An antibody Fv against a charged helical patch of a GH-E family nuclease

Acids and bases lie side by side on this patch of a GH-E family nuclease from Capnocytophaga, with little hydrophobic surface between them. Burying a charge costs it its water, so a binder faces the problem of supplying polar partners at the right distances. Every binding outcome below is a prediction from the scoring of a modeled interface, and the structures too were computed, not measured.

Target sequence: MDLLGLTRGKRVKDLPKNLQRRPKWRKETKDYLYENSEKTEDGKYISAKTGNPIEPGDEIIGHQNQSWREYQEATENQNKTRREVIDDYNDLSNLGFEDKRESSSDGGKYRGYEH

Starting Fv: VH: EVQLVESGGGLIQPGGSLRLSCAASGLTVSDYDMSWVRQAPGKGLEWVSVIEEDGDTAYADSVKGRFTISRDNSKNTLYLQMNSLRAEDTAVYYCARLGYLKSSWGQGTLVTVSS VL: DIQMTQSPSSLSASVGDRVTITCQASQDISNKLNWYQQKPGKAPKLLIYDASKLQTGVPSRFSGSGSGTDFTFTISSLQPEDIATYYCQQRKKLPYTFGQGTRLEIK

Computed backbone of the complex, before any changes:
């Protein structure tokens, strides 16, 4: 398994099966972030990337310390079970709200498959 | 308020079958991993089975091949079909959401397997 | 399967005492360990998740620590309402196994 070859995104089917599909957010994860994320006084969530207020409806969940692509590339993750991958994907220590307009303009070139 | 209400317990002879039900309100069973956990009289907790939000299932080795977890999303109800029951299956059976941030438990239903 | 070994099996302490319960996993579970309280005749209640994080509404006298294989649960000042059996549970890998429990009583 060549971790560097897997990082080019075009080669998703060369990943271990458990790393091929991006996990979905658990309902519990979404609920927690909506209930507990920092807001402005007028009720807008704050982007974890930029610190800017996010217009209602524009918030998306993003990985803060390790992106999904970086997770897929990491040697220590290559033998994980699908359950472990989903648990790591939903790890709140690595999650925050982002503005979908900011993420669209920034993140597209690193995606190995559709999000 | 989340409520999980187990039913279907009772006295049964070894080799018999029972179907346990768990009616849920305040949560949607298909949104969460839902588990059965049992506790023999005077003993500790034993995880029995899970049905994950995506429909995948898993079982403790002690019940594999004899027990089947399922759900009916239109009735918001979790089930445990128990076949080939043995004396060591005697326990209070709890329906539980064993979330990584929150948990919800029913009050349990007693299954007694005895001649 | 990952075995969870809890110590002690039972414990008597006085109100106000510091109580410590330990849990050891047979293999590395990172921080994926929960602590539950179960009072007689009741379902278990989650107190601590991810080894050290307090569930909403749980008094601050309860705490947890550890990572890897060795975990500790502490009540800093025992109260009468803390009489219960306490269980650790790993959530790293199916099947999610519990420790055998620690029964806590007041002297």

Binder residues are marked HC (heavy chain) or LC (light chain), and numbering runs sequentially along each chain. Each trial modified the template, the best design up to that point.

At the start, HC Asp33, HC Glu52 and LC Tyr96 gathered around target Arg83. HC Arg97 and HC Lys102 formed salt bridges with target Glu28 and Glu35, respectively, while the backbone of HC residues 100 to 102 hydrogen-bonded to Glu28.

Trial 1 combined HC Y32K, HC D33W and LC Y96E, and scored far below the template. HC Tyr32 had packed on target Lys27 and Glu28 and hydrogen-bonded to target Asp31, while the other two residues had held target Arg83. The variant had no reliable pose, so its new contacts were unknown.

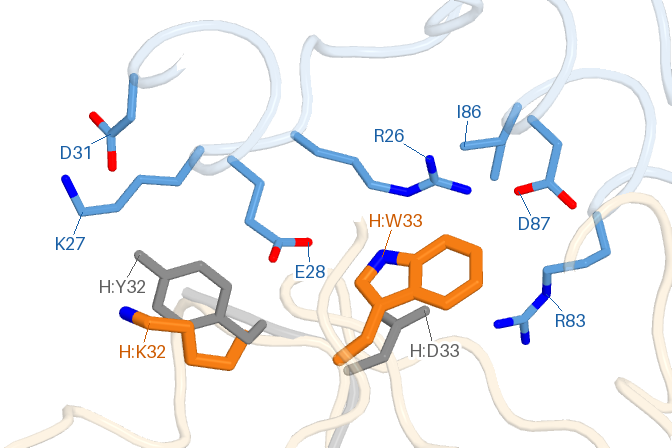
HC D33W and HC Y32K near target Lys27, Glu28, Asp31 and Arg83, with old side chains gray, new ones orange and target residues blue. Dashes in these pictures mark polar contacts in a single prediction; the text goes by what most predictions agree on, which may be fewer bonds.

In trial 2, HC D31Q, HC Y32R and HC L101R gave a far lower predicted affinity. HC Asp31 had rested on target Lys27, and HC Leu101 on target Glu28, Tyr32 and Leu92. No convincing complex emerged. Arginine may have fitted poorly where uncharged side chains had packed, but the mutations could not be judged separately.

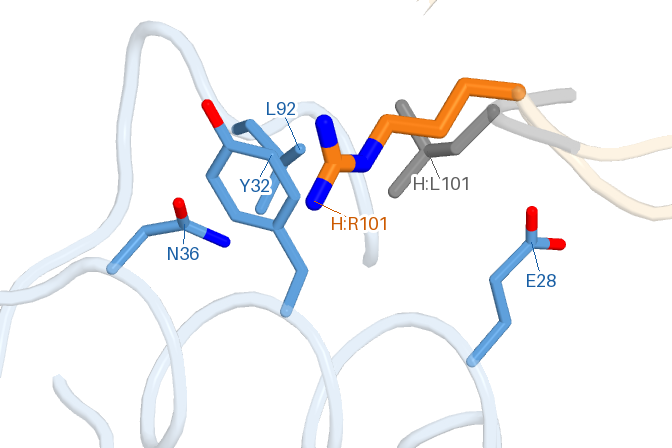
HC L101R laid onto the template's pose, near target Glu28, Tyr32 and Leu92.

HC Y32F, HC D33S and LC R91Y, in trial 3, scored far below the template. They removed a tyrosine hydroxyl, an acid paired with target Arg83, and a positive charge close to that same arginine. Any relief from repulsion apparently failed to offset the losses, though the pose was too uncertain to check.

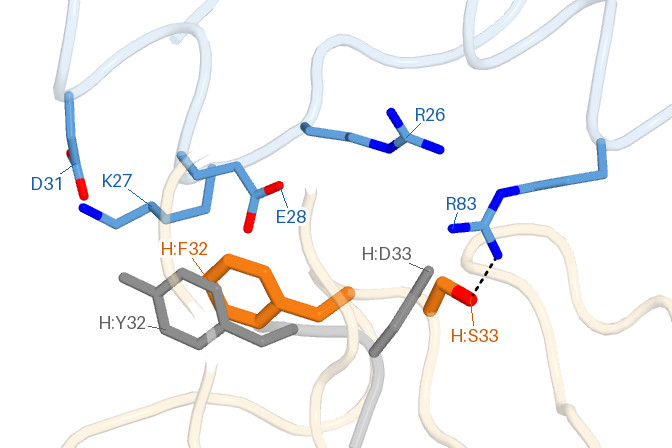
HC Y32F and HC D33S with target Lys27, Glu28, Asp31 and Arg83.

Trial 4 brought together HC D31Q, HC G99S and LC Y96F, and predicted affinity was far lower. HC Gly99 had only grazed target Glu28, and phenylalanine lacks the hydroxyl that suited LC Tyr96 to bonding with target Arg83. Crowding or a missing hydrogen bond could have mattered, but there was no dependable structure to consult.

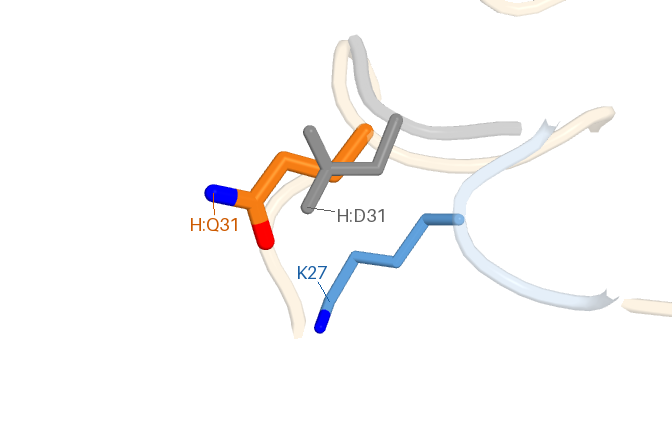
HC D31Q beside target Lys27.

LC R91D, alone in trial 5, scored far below the template. On paper, replacing an arginine near target Arg83 with an acid turns repulsion into attraction, yet the model could no longer place the Fv with confidence. The contacts did not explain this; the arginine may have supported the surrounding loops.

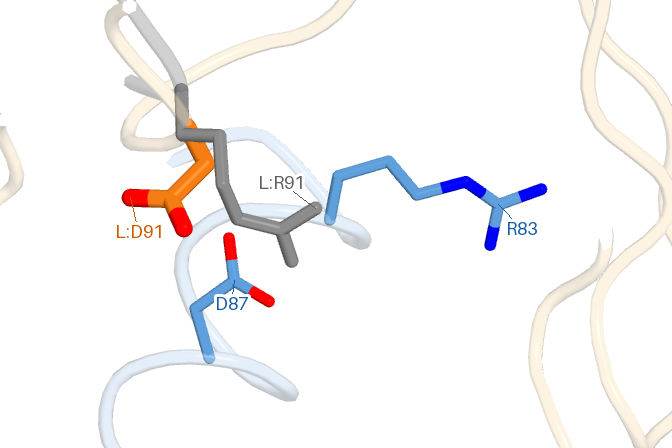
LC R91D near target Arg83 and Asp87.

With HC D31S, HC D33F and LC K92G, trial 6 had a lower predicted affinity. The original residues had packed on target Lys27, paired with target Arg83 and brushed target Glu84, respectively. The new pose was unresolved, and losing the acid at HC 33 was a plausible but unisolated cause.

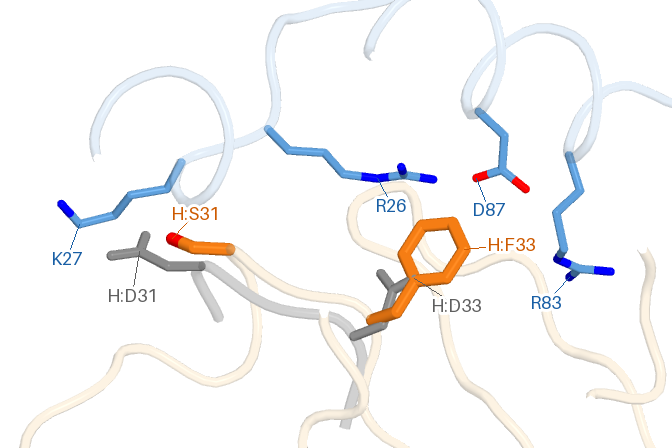
HC D33F and HC D31S with target Arg26, Lys27 and Arg83.

Trial 7 made the single mutation HC D33E, which scored above the template. Glutamate kept the salt bridge to target Arg83 with one more methylene of reach. Nearby, HC Glu53 gained a salt bridge to target Arg26, while HC Glu52 stopped packing on Arg83. The longer acid probably let this cluster engage both arginines more comfortably. The variant became the template.

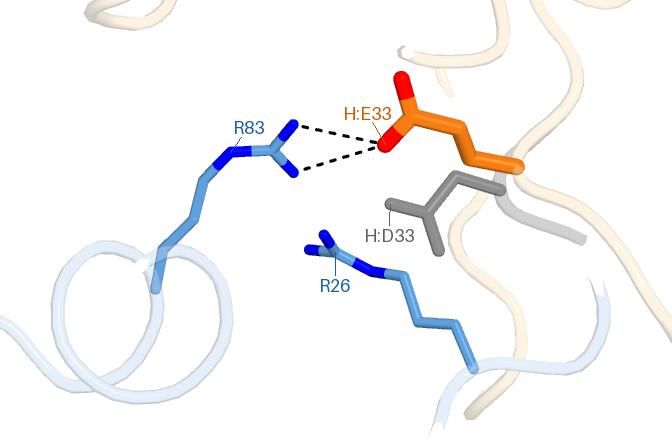
HC D33E with target Arg26 and Arg83.

Predicted affinity for HC Y32G, HC Y100D and LC L94I, in trial 8, was far lower. HC Tyr100 had lain against target Arg26, Glu28 and Thr29, hydrogen-bonding to the latter two; HC Tyr32 had packed on target Lys27, and LC Leu94 on target Arg83. No trustworthy pose remained. Removing both rings and placing an acid near Glu28 was probably costly.

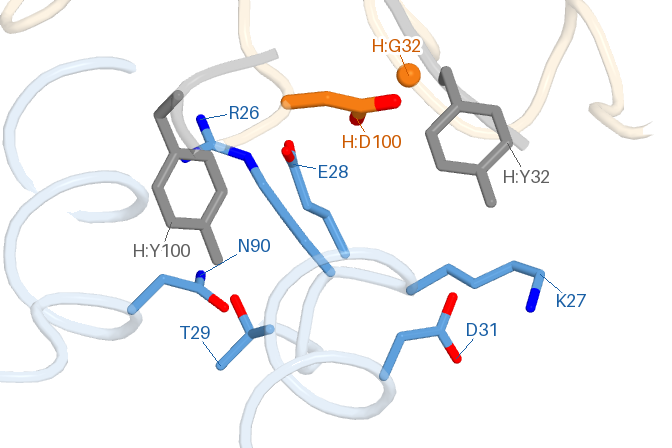
HC Y100D and HC Y32G laid onto the template's pose, near target Arg26, Lys27, Glu28 and Thr29.

In trial 9, LC Y96R scored below the template. The tyrosine had hydrogen-bonded to target Arg83, whereas the arginine found no lasting partner. A new hydrogen bond from LC Tyr49 to target Tyr32 did not compensate. Arg83 donates hydrogen bonds, so it likely needed an acceptor here, which arginine could not provide.

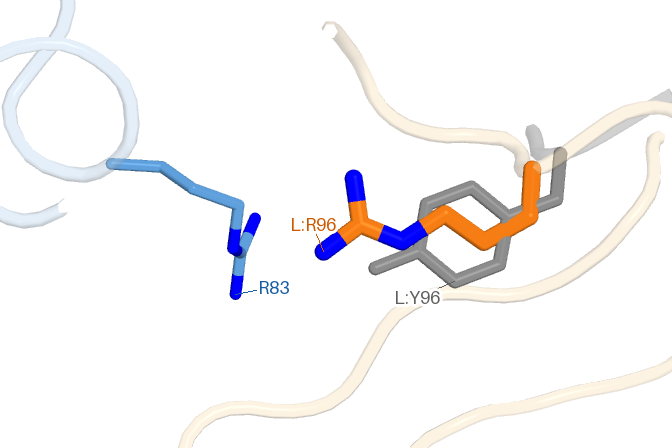
LC Y96R near target Arg83.

Trial 10 tested HC Y32M, and predicted affinity came out far lower. Methionine only skimmed target Lys27, where tyrosine had packed, and the salt bridge from HC Lys102 to target Glu35 disappeared too. The rigid ring may therefore have helped position the wider interface. Earlier combinations that replaced it had also fared badly.

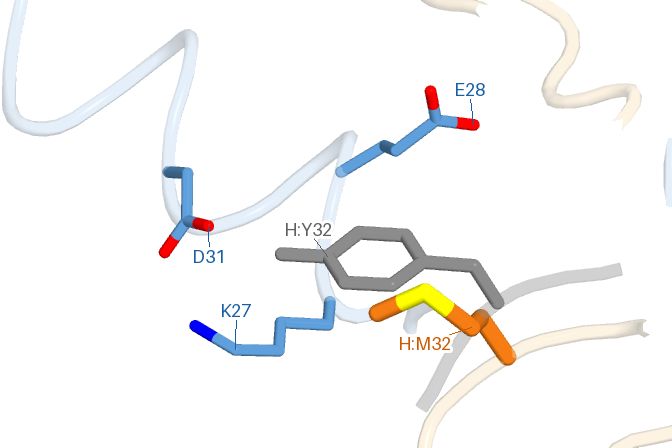
HC Y32M with target Lys27, Glu28 and Asp31.

HC D56G, in trial 11, scored about level with the template. Neither aspartate nor glycine made steady contact with the target, and added packing of HC Tyr100 on target Leu92 brought no clear benefit. The template was unchanged.

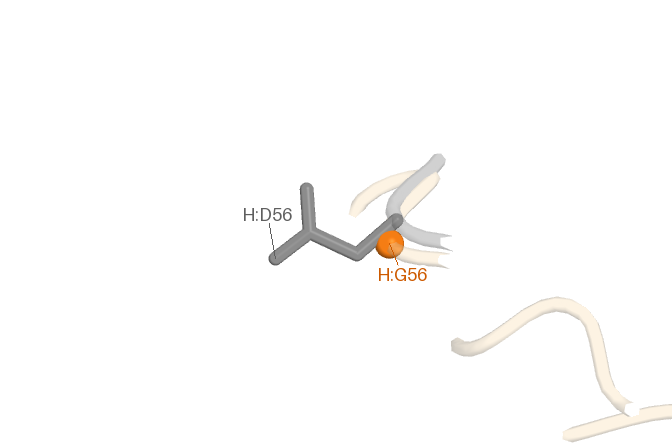
HC D56G, with no target residue close enough to draw.

Trial 12 joined HC E53Y, HC Y100S and HC L101P, and scored far below the template. The mutations took away the acid paired with target Arg26, the ring over target Thr29, and the backbone NH at HC 101, which proline lacks. That backbone had hydrogen-bonded to target Glu28. Without a credible pose, the blame could not be divided.

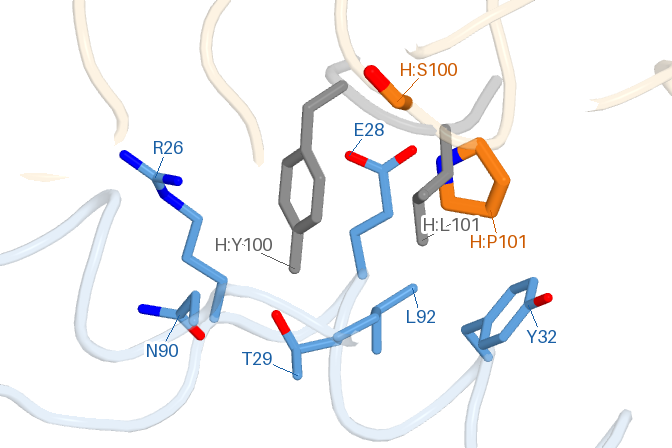
HC Y100S and HC L101P laid onto the template's pose, near target Arg26, Glu28, Thr29 and Tyr32.

For LC K93S in trial 13, predicted affinity was essentially unchanged. Neither side chain engaged the target consistently, although HC Glu53 gained packing on target Arg26 and HC Tyr100 on target Leu92. The mutation was not kept.

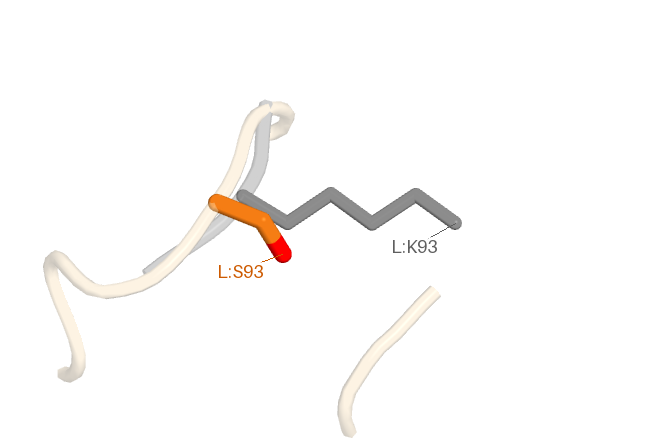
LC K93S, with no target residue near enough to show.

Trial 14, with HC V29I, HC E53D and HC K102R, scored about the same as the template. HC 29 stayed clear of the target, and arginine at HC 102 preserved both the Glu35 salt bridge and the backbone bond to Glu28. The shorter acid at HC 53 lost target Arg26, while LC Lys32 gained a salt bridge to target Asp91 and some packing shifted. Gains and losses may have canceled, and the template stayed.

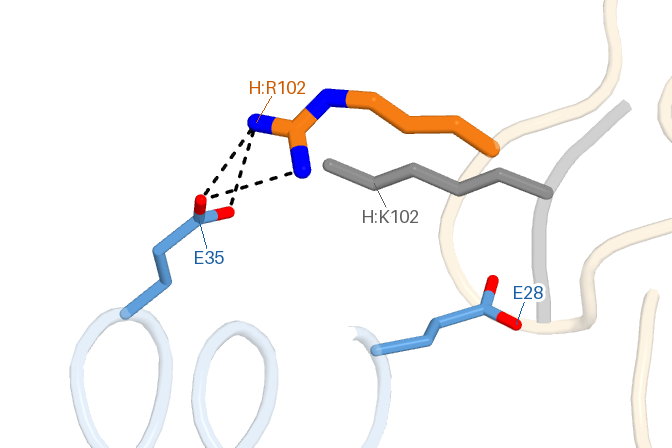
HC K102R with target Glu28 and Glu35.

HC K102F, HC S103D and LC R91Y gave a far lower predicted affinity in trial 15. HC Ser103 had had no steady contact, and LC Arg91 had sat near target Arg26 and Arg83. The pose was uncertain, but phenylalanine could not have paired with target Glu35, and the added acid may have been unwelcome on that acidic helix. Replacing LC Arg91 could also have contributed.

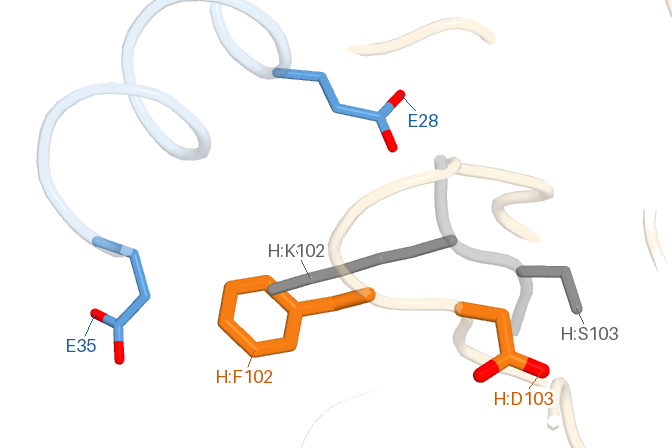
HC K102F and HC S103D near target Glu28 and Glu35.

Trial 16 combined HC D56G, HC L101S and LC S52T, and scored above the template. Only HC 101 touched the target: serine still packed on target Tyr32 but gave up leucine's contacts with Glu28 and Leu92. HC Tyr100 now packed on Leu92 and hydrogen-bonded to target Arg26 instead of packing on it, though it lost its bond to the Thr29 backbone. HC Glu52 regained packing on target Arg83, and HC Tyr32 left target Lys27.

A smaller residue at HC 101 may have let the loop resettle. However, only HC D56G had been tested alone, with no clear effect, so no single mutation earned the credit. All three entered the template.

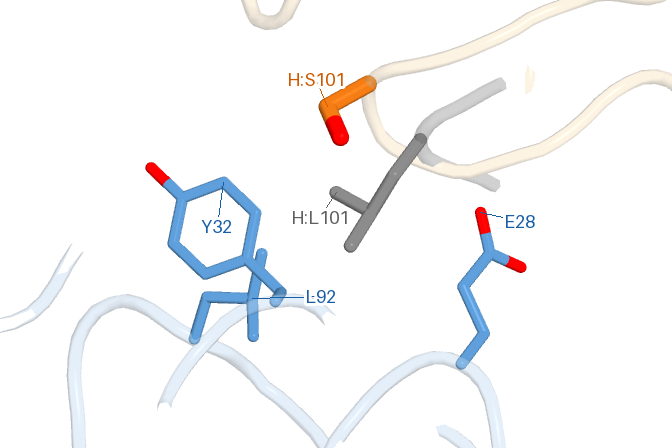
HC L101S with target Glu28, Tyr32 and Leu92.

In trial 17, the framework mutation LC Y49W left predicted affinity about the same. The larger ring kept the packing on target Tyr32 and also reached target Leu92, and HC Glu33 gained a salt bridge to target Arg26. LC Lys53, however, lost its hydrogen bond to target Tyr32. The exchange seemed even, and the mutation was not retained.

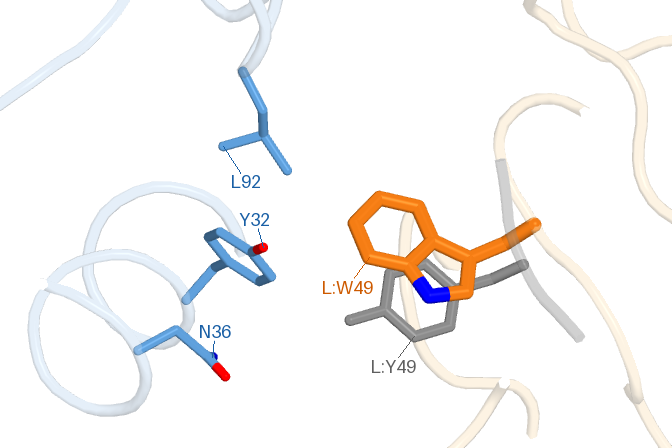
LC Y49W with target Tyr32, Asn36 and Leu92.

The best design was that of trial 16, carrying HC D33E, HC D56G, HC L101S and LC S52T. It scored far above the starting Fv, although its predicted interface was only moderately confident.

Final Fv: VH: EVQLVESGGGLIQPGGSLRLSCAASGLTVSDYEMSWVRQAPGKGLEWVSVIEEDGGTAYADSVKGRFTISRDNSKNTLYLQMNSLRAEDTAVYYCARLGYSKSSWGQGTLVTVSS VL: DIQMTQSPSSLSASVGDRVTITCQASQDISNKLNWYQQKPGKAPKLLIYDATKLQTGVPSRFSGSGSGTDFTFTISSLQPEDIATYYCQQRKKLPYTFGQGTRLEIK

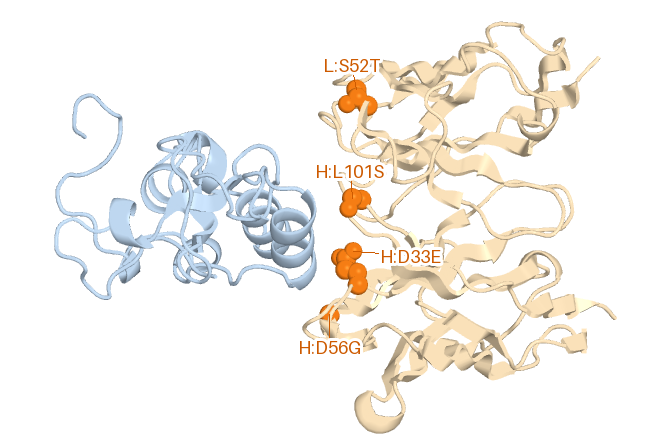
The final complex, with the target pale blue, the binder pale orange and side chains that differ from the start as orange spheres.

The predictions favored a binder that answered each charged region separately. Target Arg83 and Arg26 were met by glutamates at HC 33, 52 and 53, with the longer acid preferred at HC 33 and a hydrogen-bonding tyrosine at LC 96. Target Glu28, Glu35 and Asp91 were met by bases at HC 97, HC 102 and LC 32, respectively, and either lysine or arginine appeared to serve at HC 102. Tyrosines at HC 32 and HC 100 supplied packing and hydrogen bonds around target Glu28, while target Tyr32 accepted a small serine at HC 101 and an aromatic ring at LC 49.

The predictions argued against methionine at HC 32, arginine at LC 96 and aspartate at LC 91, however sensible that charge reversal looked. Less directly, since the evidence came from combined mutations, they discouraged removing the acid at HC 33, the ring at HC 100 or the base at HC 102.